Engineer: The target is an N-acetyltransferase domain-containing protein from Bacillales: MEYHFVTKLSESQIEQLEKMFQVEWWTKGREFGDIKMMIENSDTIIGCCDPSNNELIGFTRVLTDYVYKAFIFDVIVKEPYRGKNLGRVLIDFVLETPSLQKVKHFELYCLPEMVSFYKKWDFSEELGELTFMRKVRK

The starting nanobody, numbered sequentially along its chain, is: EVQLVESGGGLVQAGESLRLSCAASGSLSNAEFMGWYRQPPGKQREGVAAILGEDSTDYAESVKGRFAISKANAKNTVYLQMNSLRPEDTAVYYCKVRLQGEDYWGQGTQVTVSS

Predicted complex (target, then binder):
Amino acid sequence: MEYHFVTKLSESQIEQLEKMFQVEWWTKGREFGDIKMMIENSDTIIGCCDPSNNELIGFTRVLTDYVYKAFIFDVIVKEPYRGKNLGRVLIDFVLETPSLQKVKHFELYCLPEMVSFYKKWDFSEELGELTFMRKVRK
Amino acid sequence: EVQLVESGGGLVQAGESLRLSCAASGSLSNAEFMGWYRQPPGKQREGVAAILGEDSTDYAESVKGRFAISKANAKNTVYLQMNSLRPEDTAVYYCKVRLQGEDYWGQGTQVTVSS
């Protein structure tokens, strides 16, 4: 299956992304207006589309300073298209982006069962002497 | 299988321009990625410019504003316009295309910029 990739989403494709987000527990509840704000404030977005109808079938976004850190968020592929290497292609595009080539650390969250997938690019759970801390705003 | 042939390299003076071409033996209309890389003398290959998807371009910081990548699907060709060349732009320039998950590389073309 051939796919084409975009770094800007049409309004229709943002509506499609909203529907995709409702399927996954970590993105469920995201609303259209907030998704537009999210996209506008992401340094890179990559959409994967079915070329026959421009349907959005895969997505990821990156926040970065282009030098030290790039955080890869929201790697999502529509279920009918899973198992076709789309997740791999999305990660490959991020890591091969020329403006990101000097970035020291690429970071992401993933489900435990996805750890082996990301290790293919040498992602590691090891943070050395650092730990991760989260504040939840009530 | 697709073959890529770069051309347009050569010796130029600092401040001059060159246009590189990368001709593909097959259609590029469904390419997932098209890009230019370079290998300076004694250094590792580095990314220069890319077309991401249909319409988006991305550049290494060192060439932003001076280089422009483009394509002509009717000619199955990717271009790199290089303006305001500097001695540090001296390198072998390679094109890469990804089709259906497979990467294809050209043989490279030498660009030498003298002061």

All structures and outcomes here are computed, not measured.

What happens with L to Q at position 52 and D to G at 58, both in CDR2?

Analyst: The pair is predicted to destabilize the complex. Q52 trades packing on target T7 for hydrogen bonds to F93's backbone and T97. G58 loses aspartate's hydrogen bonds to target S99 and most of its packing along T97 to S99, which may outweigh those gains.

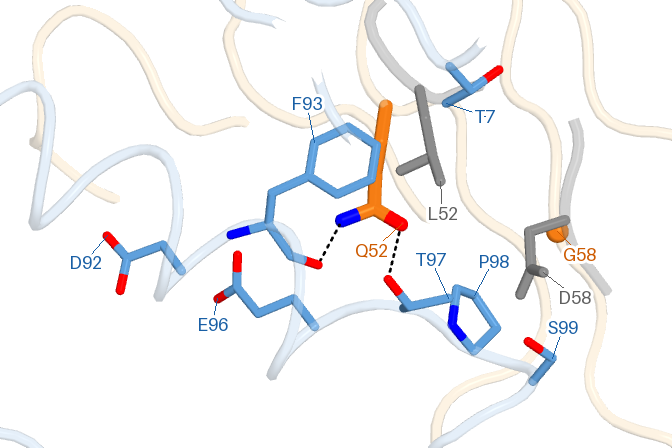
Changes at 52 and 58 near target T7, F93 and S99, with old side chains gray, new ones orange and target residues blue. Here and below, any dashes link polar atoms that lie close in one sampled model; the discussion ignores those that don't recur across predictions.

Engineer: And N to Y at position 30, F to V at 33, A to I at 50 and D to V at 58?

Analyst: These are predicted to be severely damaging. The original residues lie against target E2, F93 and E96 to S99, but this design has no reliable modelled placement, so contacts cannot identify the cause.

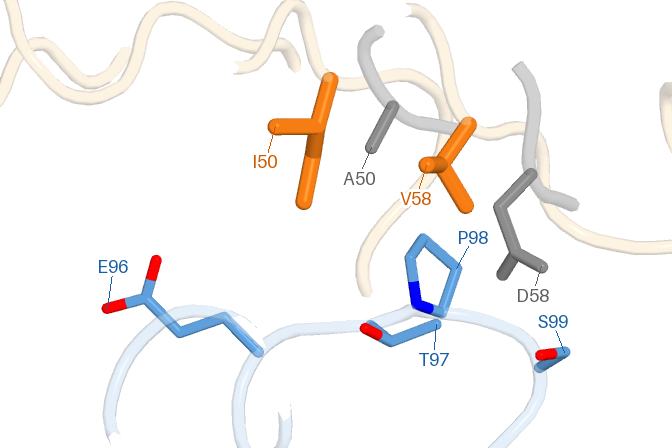
A to I at 50 and D to V at 58, near target P98 and S99.

Engineer: What about E to V at position 32, S to T at 56, Y to F at 59 and K to I at 96?

Analyst: The prediction is a less stable complex. The first three keep their contacts, including V32's with target F5. Binder K96, in CDR3, loses its salt bridge to target E96, making that change the likeliest cause.

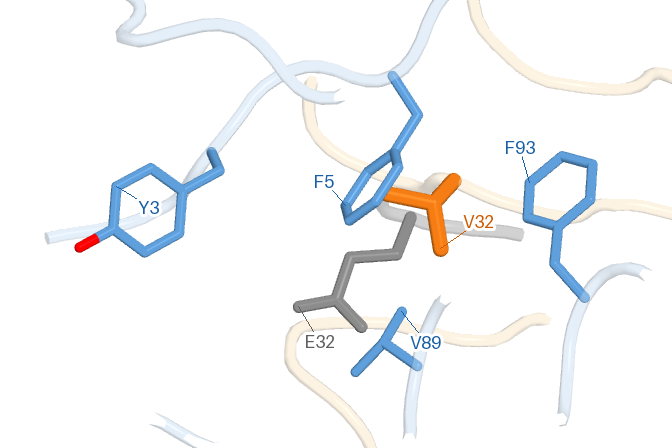
E to V at 32, near target Y3 and F5.

Engineer: And K to E at position 96 alone?

Analyst: It is predicted to be damaging. The salt bridge gives way to two neighboring negative charges, suggesting that target E96 favors a positive partner here. The starting design remains the parent.

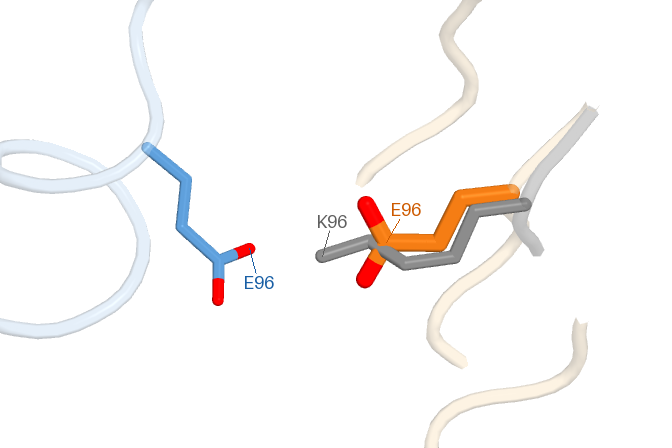
K to E at binder position 96, beside target E96.

Engineer: How does G to L at position 101 fare?

Analyst: It is predicted to stabilize the complex, and this design becomes the parent. The CDR3 glycine had no persistent contact. Leucine packs against target Y3, L86 and V89, probably burying exposed hydrophobic surface, and gains a backbone hydrogen bond with R88.

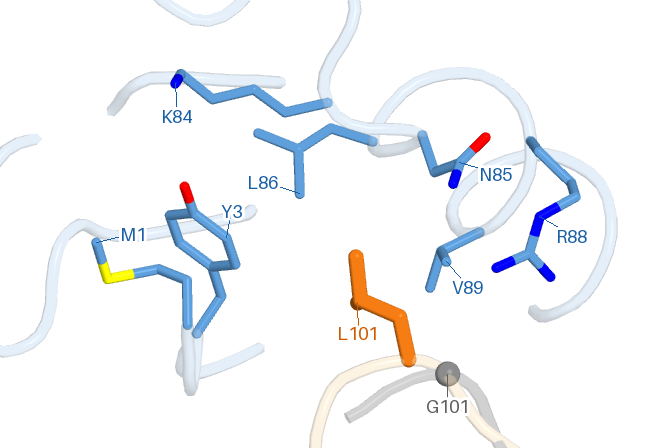
G to L at 101, among target Y3, L86, R88 and V89.

Engineer: What of E to Q at position 32 and E to Y at 54?

Analyst: Together they are predicted to be advantageous, and both carry forward. Q32, in CDR1, still rests on target F5 and adds a hydrogen bond to Y3's backbone. Y54 keeps packing on target H4, exchanging a hydrogen bond there for backbone pairing with F5. Shedding two negative charges near target E2 may also help, but neither change is isolated.

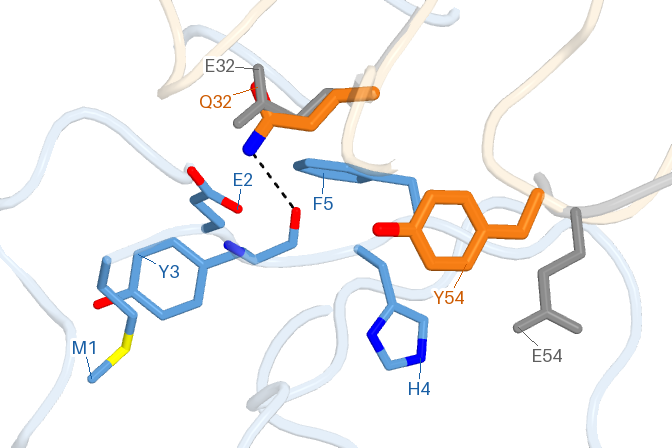
E to Q at 32 and E to Y at 54, along target E2 to F5.

Engineer: Take G to A at position 53, D to L at 55, R to M at 98 and L to Y at 101.

Analyst: That set is predicted to destabilize the complex greatly. A53 and M98 gain packing, but binder 55 loses hydrogen bonds to target T7 and K8, and 98 its salt bridge to E96. Y101 hydrogen-bonds to target Y3's backbone but lacks leucine's packing on Y3 and F5. The blame could be shared.

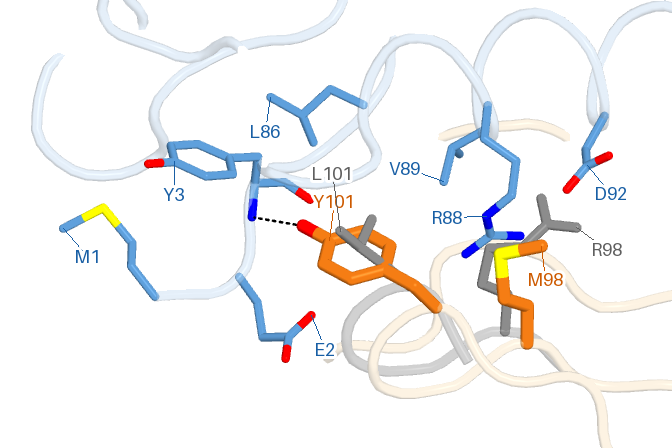
L to Y at 101 and R to M at 98, near target Y3, L86 and V89.

Engineer: And D to V at position 58 with D to E at 103?

Analyst: Heavy damage is predicted. E103 leaves a negative charge near target E96, much as before. V58 still touches target T97 and P98 but forfeits the hydrogen bonds to S99, the more plausible cause.

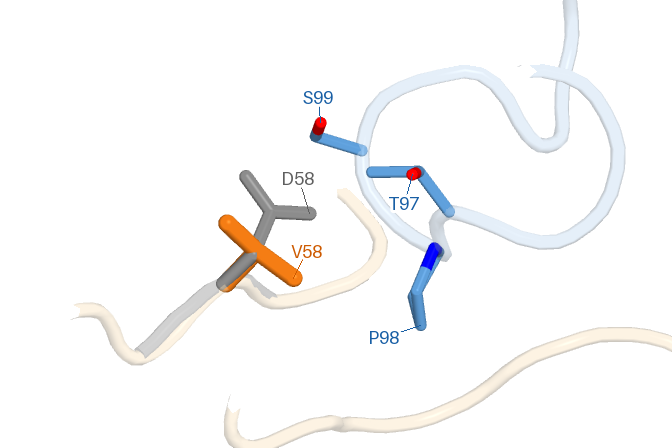
D to V at 58, beside target T97, P98 and S99.

Engineer: What about N to K at position 30 and D to Y at 103?

Analyst: They are predicted to destabilize the complex. K30 adds a salt bridge to target E2, while Y103 replaces repulsion from D92 and E96 with packing and a hydrogen bond. Binder R98 loses its bridge to E96, but the contacts don't fully explain the result.

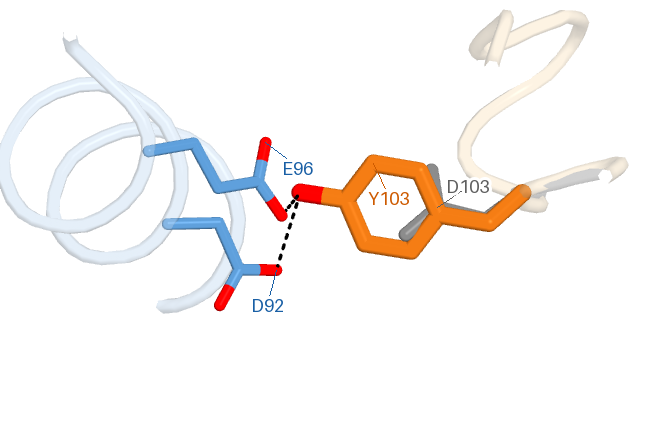
D to Y at 103, near target D92 and E96.

Engineer: How about D to N at position 58?

Analyst: It is predicted to be tolerated, with no clear gain, so the parent stays. Asparagine packs less widely but preserves the hydrogen bonds to target S99's backbone and side chain. Those bonds seem to matter more than the charge.

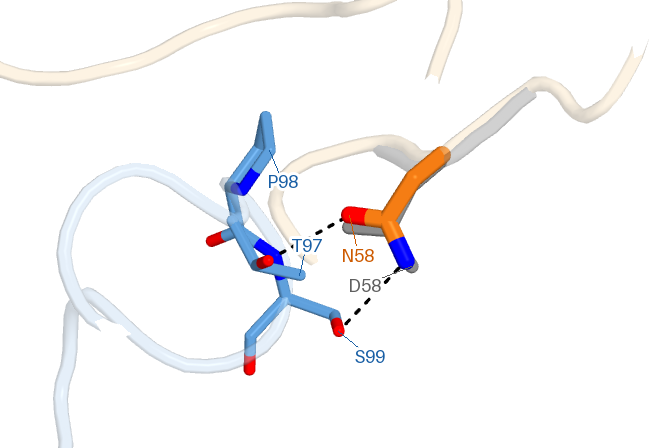
D to N at 58, beside target T97 to S99.

Engineer: Consider Y to N at position 54, R to N at 98, Q to N at 100 and D to H at 103.

Analyst: The complex is predicted to be much less stable. N54 loses target H4 and the backbone pairing with F5, and the shorter N100 no longer reaches E2. Around target E96, N98 reduces a salt bridge to a hydrogen bond, while H103 makes only faint contact. The combined losses probably loosen the hold on the target's first strand.

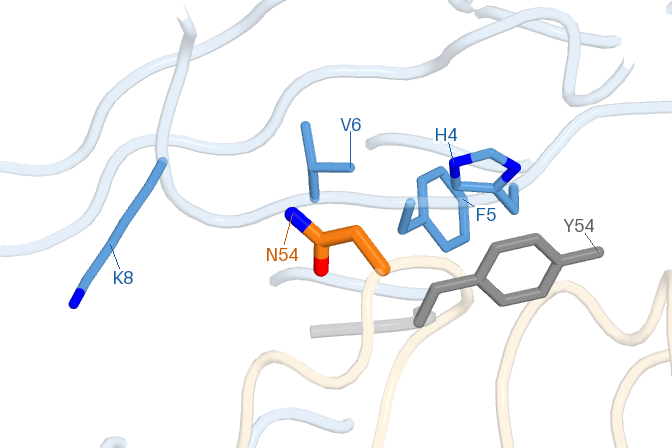
Y to N at 54, near target H4, F5 and V6.

Engineer: And S to G at position 56?

Analyst: It is predicted to be tolerated, leaving the parent in place. Serine's hydrogen bond to target T7 disappears, so it apparently contributes little.

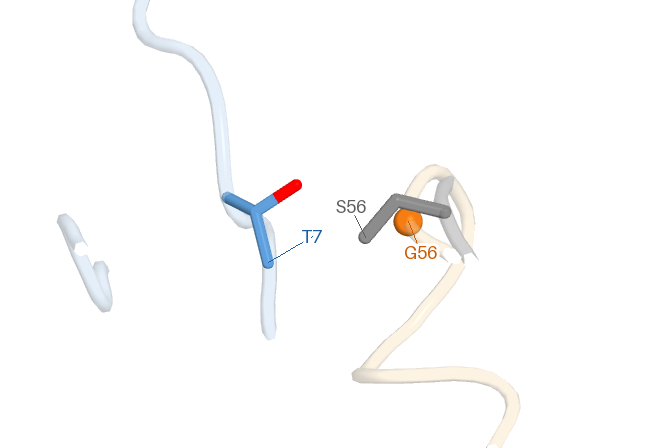
S to G at 56, beside target T7.

Engineer: What follows from F to W at position 33, D to E at 55, R to V at 98 and Q to R at 100?

Analyst: This combination is predicted to stabilize the complex and becomes the parent. W33 keeps phenylalanine's contacts with target F93 and E96 using a larger ring. V98 swaps the salt bridge to E96 for packing on F93, and R100 turns a hydrogen bond with target E2 into a salt bridge. E55 loses its contacts around target T7. No single change can be credited, but the old contacts at 55 and 98 are dispensable in this setting.

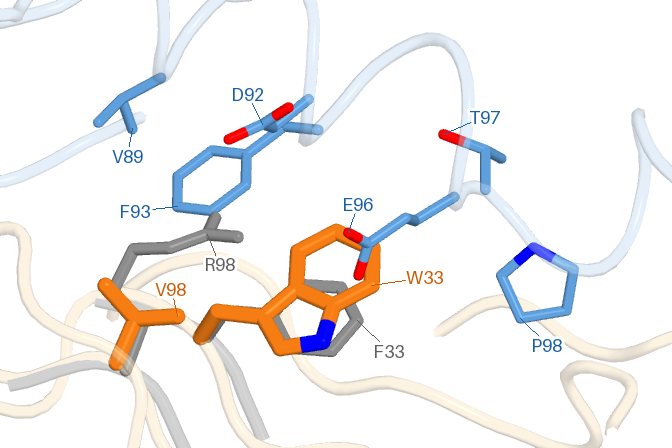
F to W at 33 and R to V at 98, near target F93 and E96.

Engineer: And L to V at position 52, K to L at 96, V to S at 98 and L to A at 101?

Analyst: They are predicted to be highly damaging. S98 still touches target F93, but V52 loses I46 and F93, and L96 cannot form the salt bridge to target E96. A101 retains only the backbone bond with R88. Lost hydrophobic packing and charge pairing probably add up.

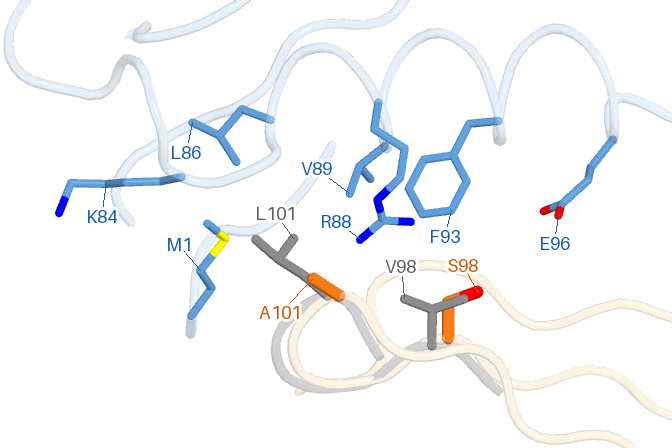
L to A at 101 and V to S at 98, near target L86, V89 and F93.

Engineer: What about L to S at position 52 and K to R at 96?

Analyst: Strong destabilization is predicted, with no dependable binding arrangement to inspect. Serine is a small, polar substitute for a leucine nestled among target F5, T7, I46 and F93. Arginine keeps the charge facing target E96 but could fit differently, so either may be responsible.

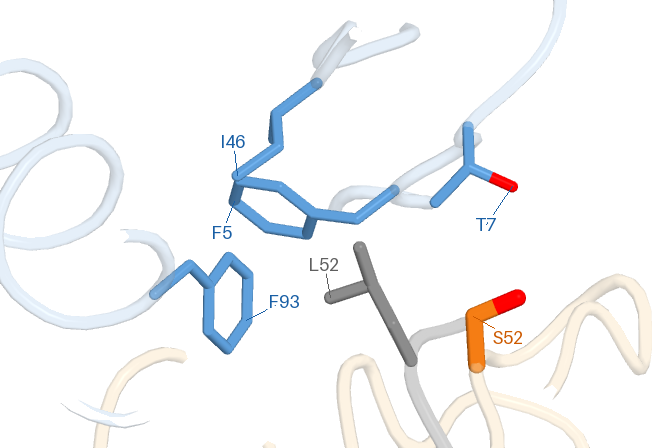
L to S at 52, among target F5, T7, I46 and F93.

Engineer: And Q to W at position 32?

Analyst: This change alone is predicted to destabilize the complex greatly. Tryptophan adds packing on target V89 but loses the hydrogen bond to Y3's backbone. Binder L52 also loses contact with target F5, T7 and I46, suggesting that the bulky ring disturbs the neighboring fit.

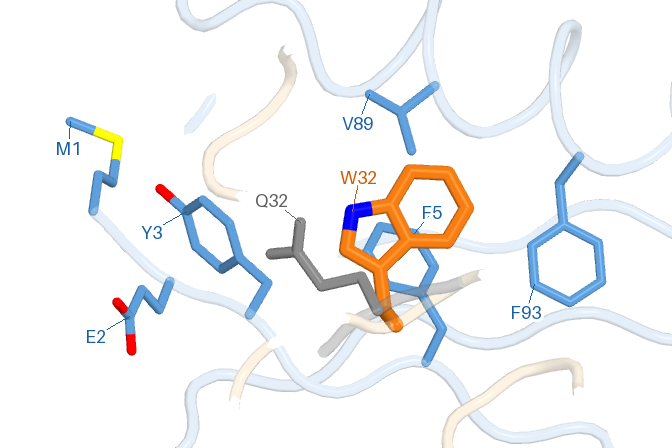
Q to W at 32, near target Y3, F5, V89 and F93.

Engineer: Which design comes out best?

Analyst: The one adding Q32, W33, Y54, E55, V98, R100 and L101 to the start. It is predicted to form a far more stable complex, with a confidently modelled interface: EVQLVESGGGLVQAGESLRLSCAASGSLSNAQWMGWYRQPPGKQREGVAAILGYESTDYAESVKGRFAISKANAKNTVYLQMNSLRPEDTAVYYCKVVLRLEDYWGQGTQVTVSS

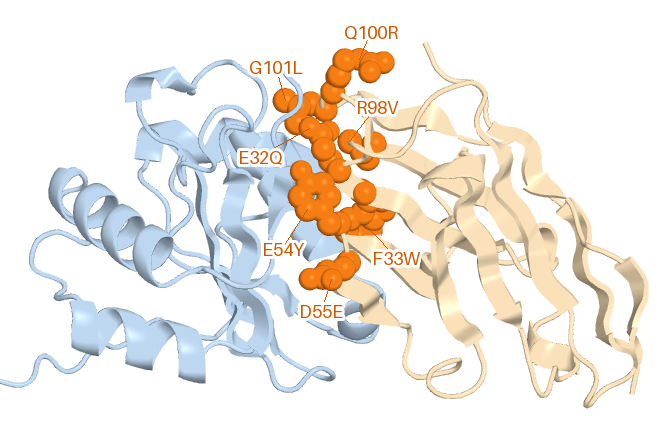
The final complex, with the target pale blue, the binder pale orange and changed side chains as orange spheres.

Engineer: So what does this target want?

Analyst: The predictions favor leucine at binder 101 against target Y3, F5, L86 and V89, lysine at 96 opposite target E96, and aspartate or asparagine at 58 bonding to S99. With less certainty, since these were changed only in groups, they favor L52, W33 and V98 around target F93, Y54 on H4, and R100 opposite E2. Position 32 suits glutamine, which bonds to target Y3's backbone, while 56 can spare its side chain. The predictions argue against tryptophan at 32, negative charge at 96, losing the hydrogen bonds at 58, and probably shrinking either leucine.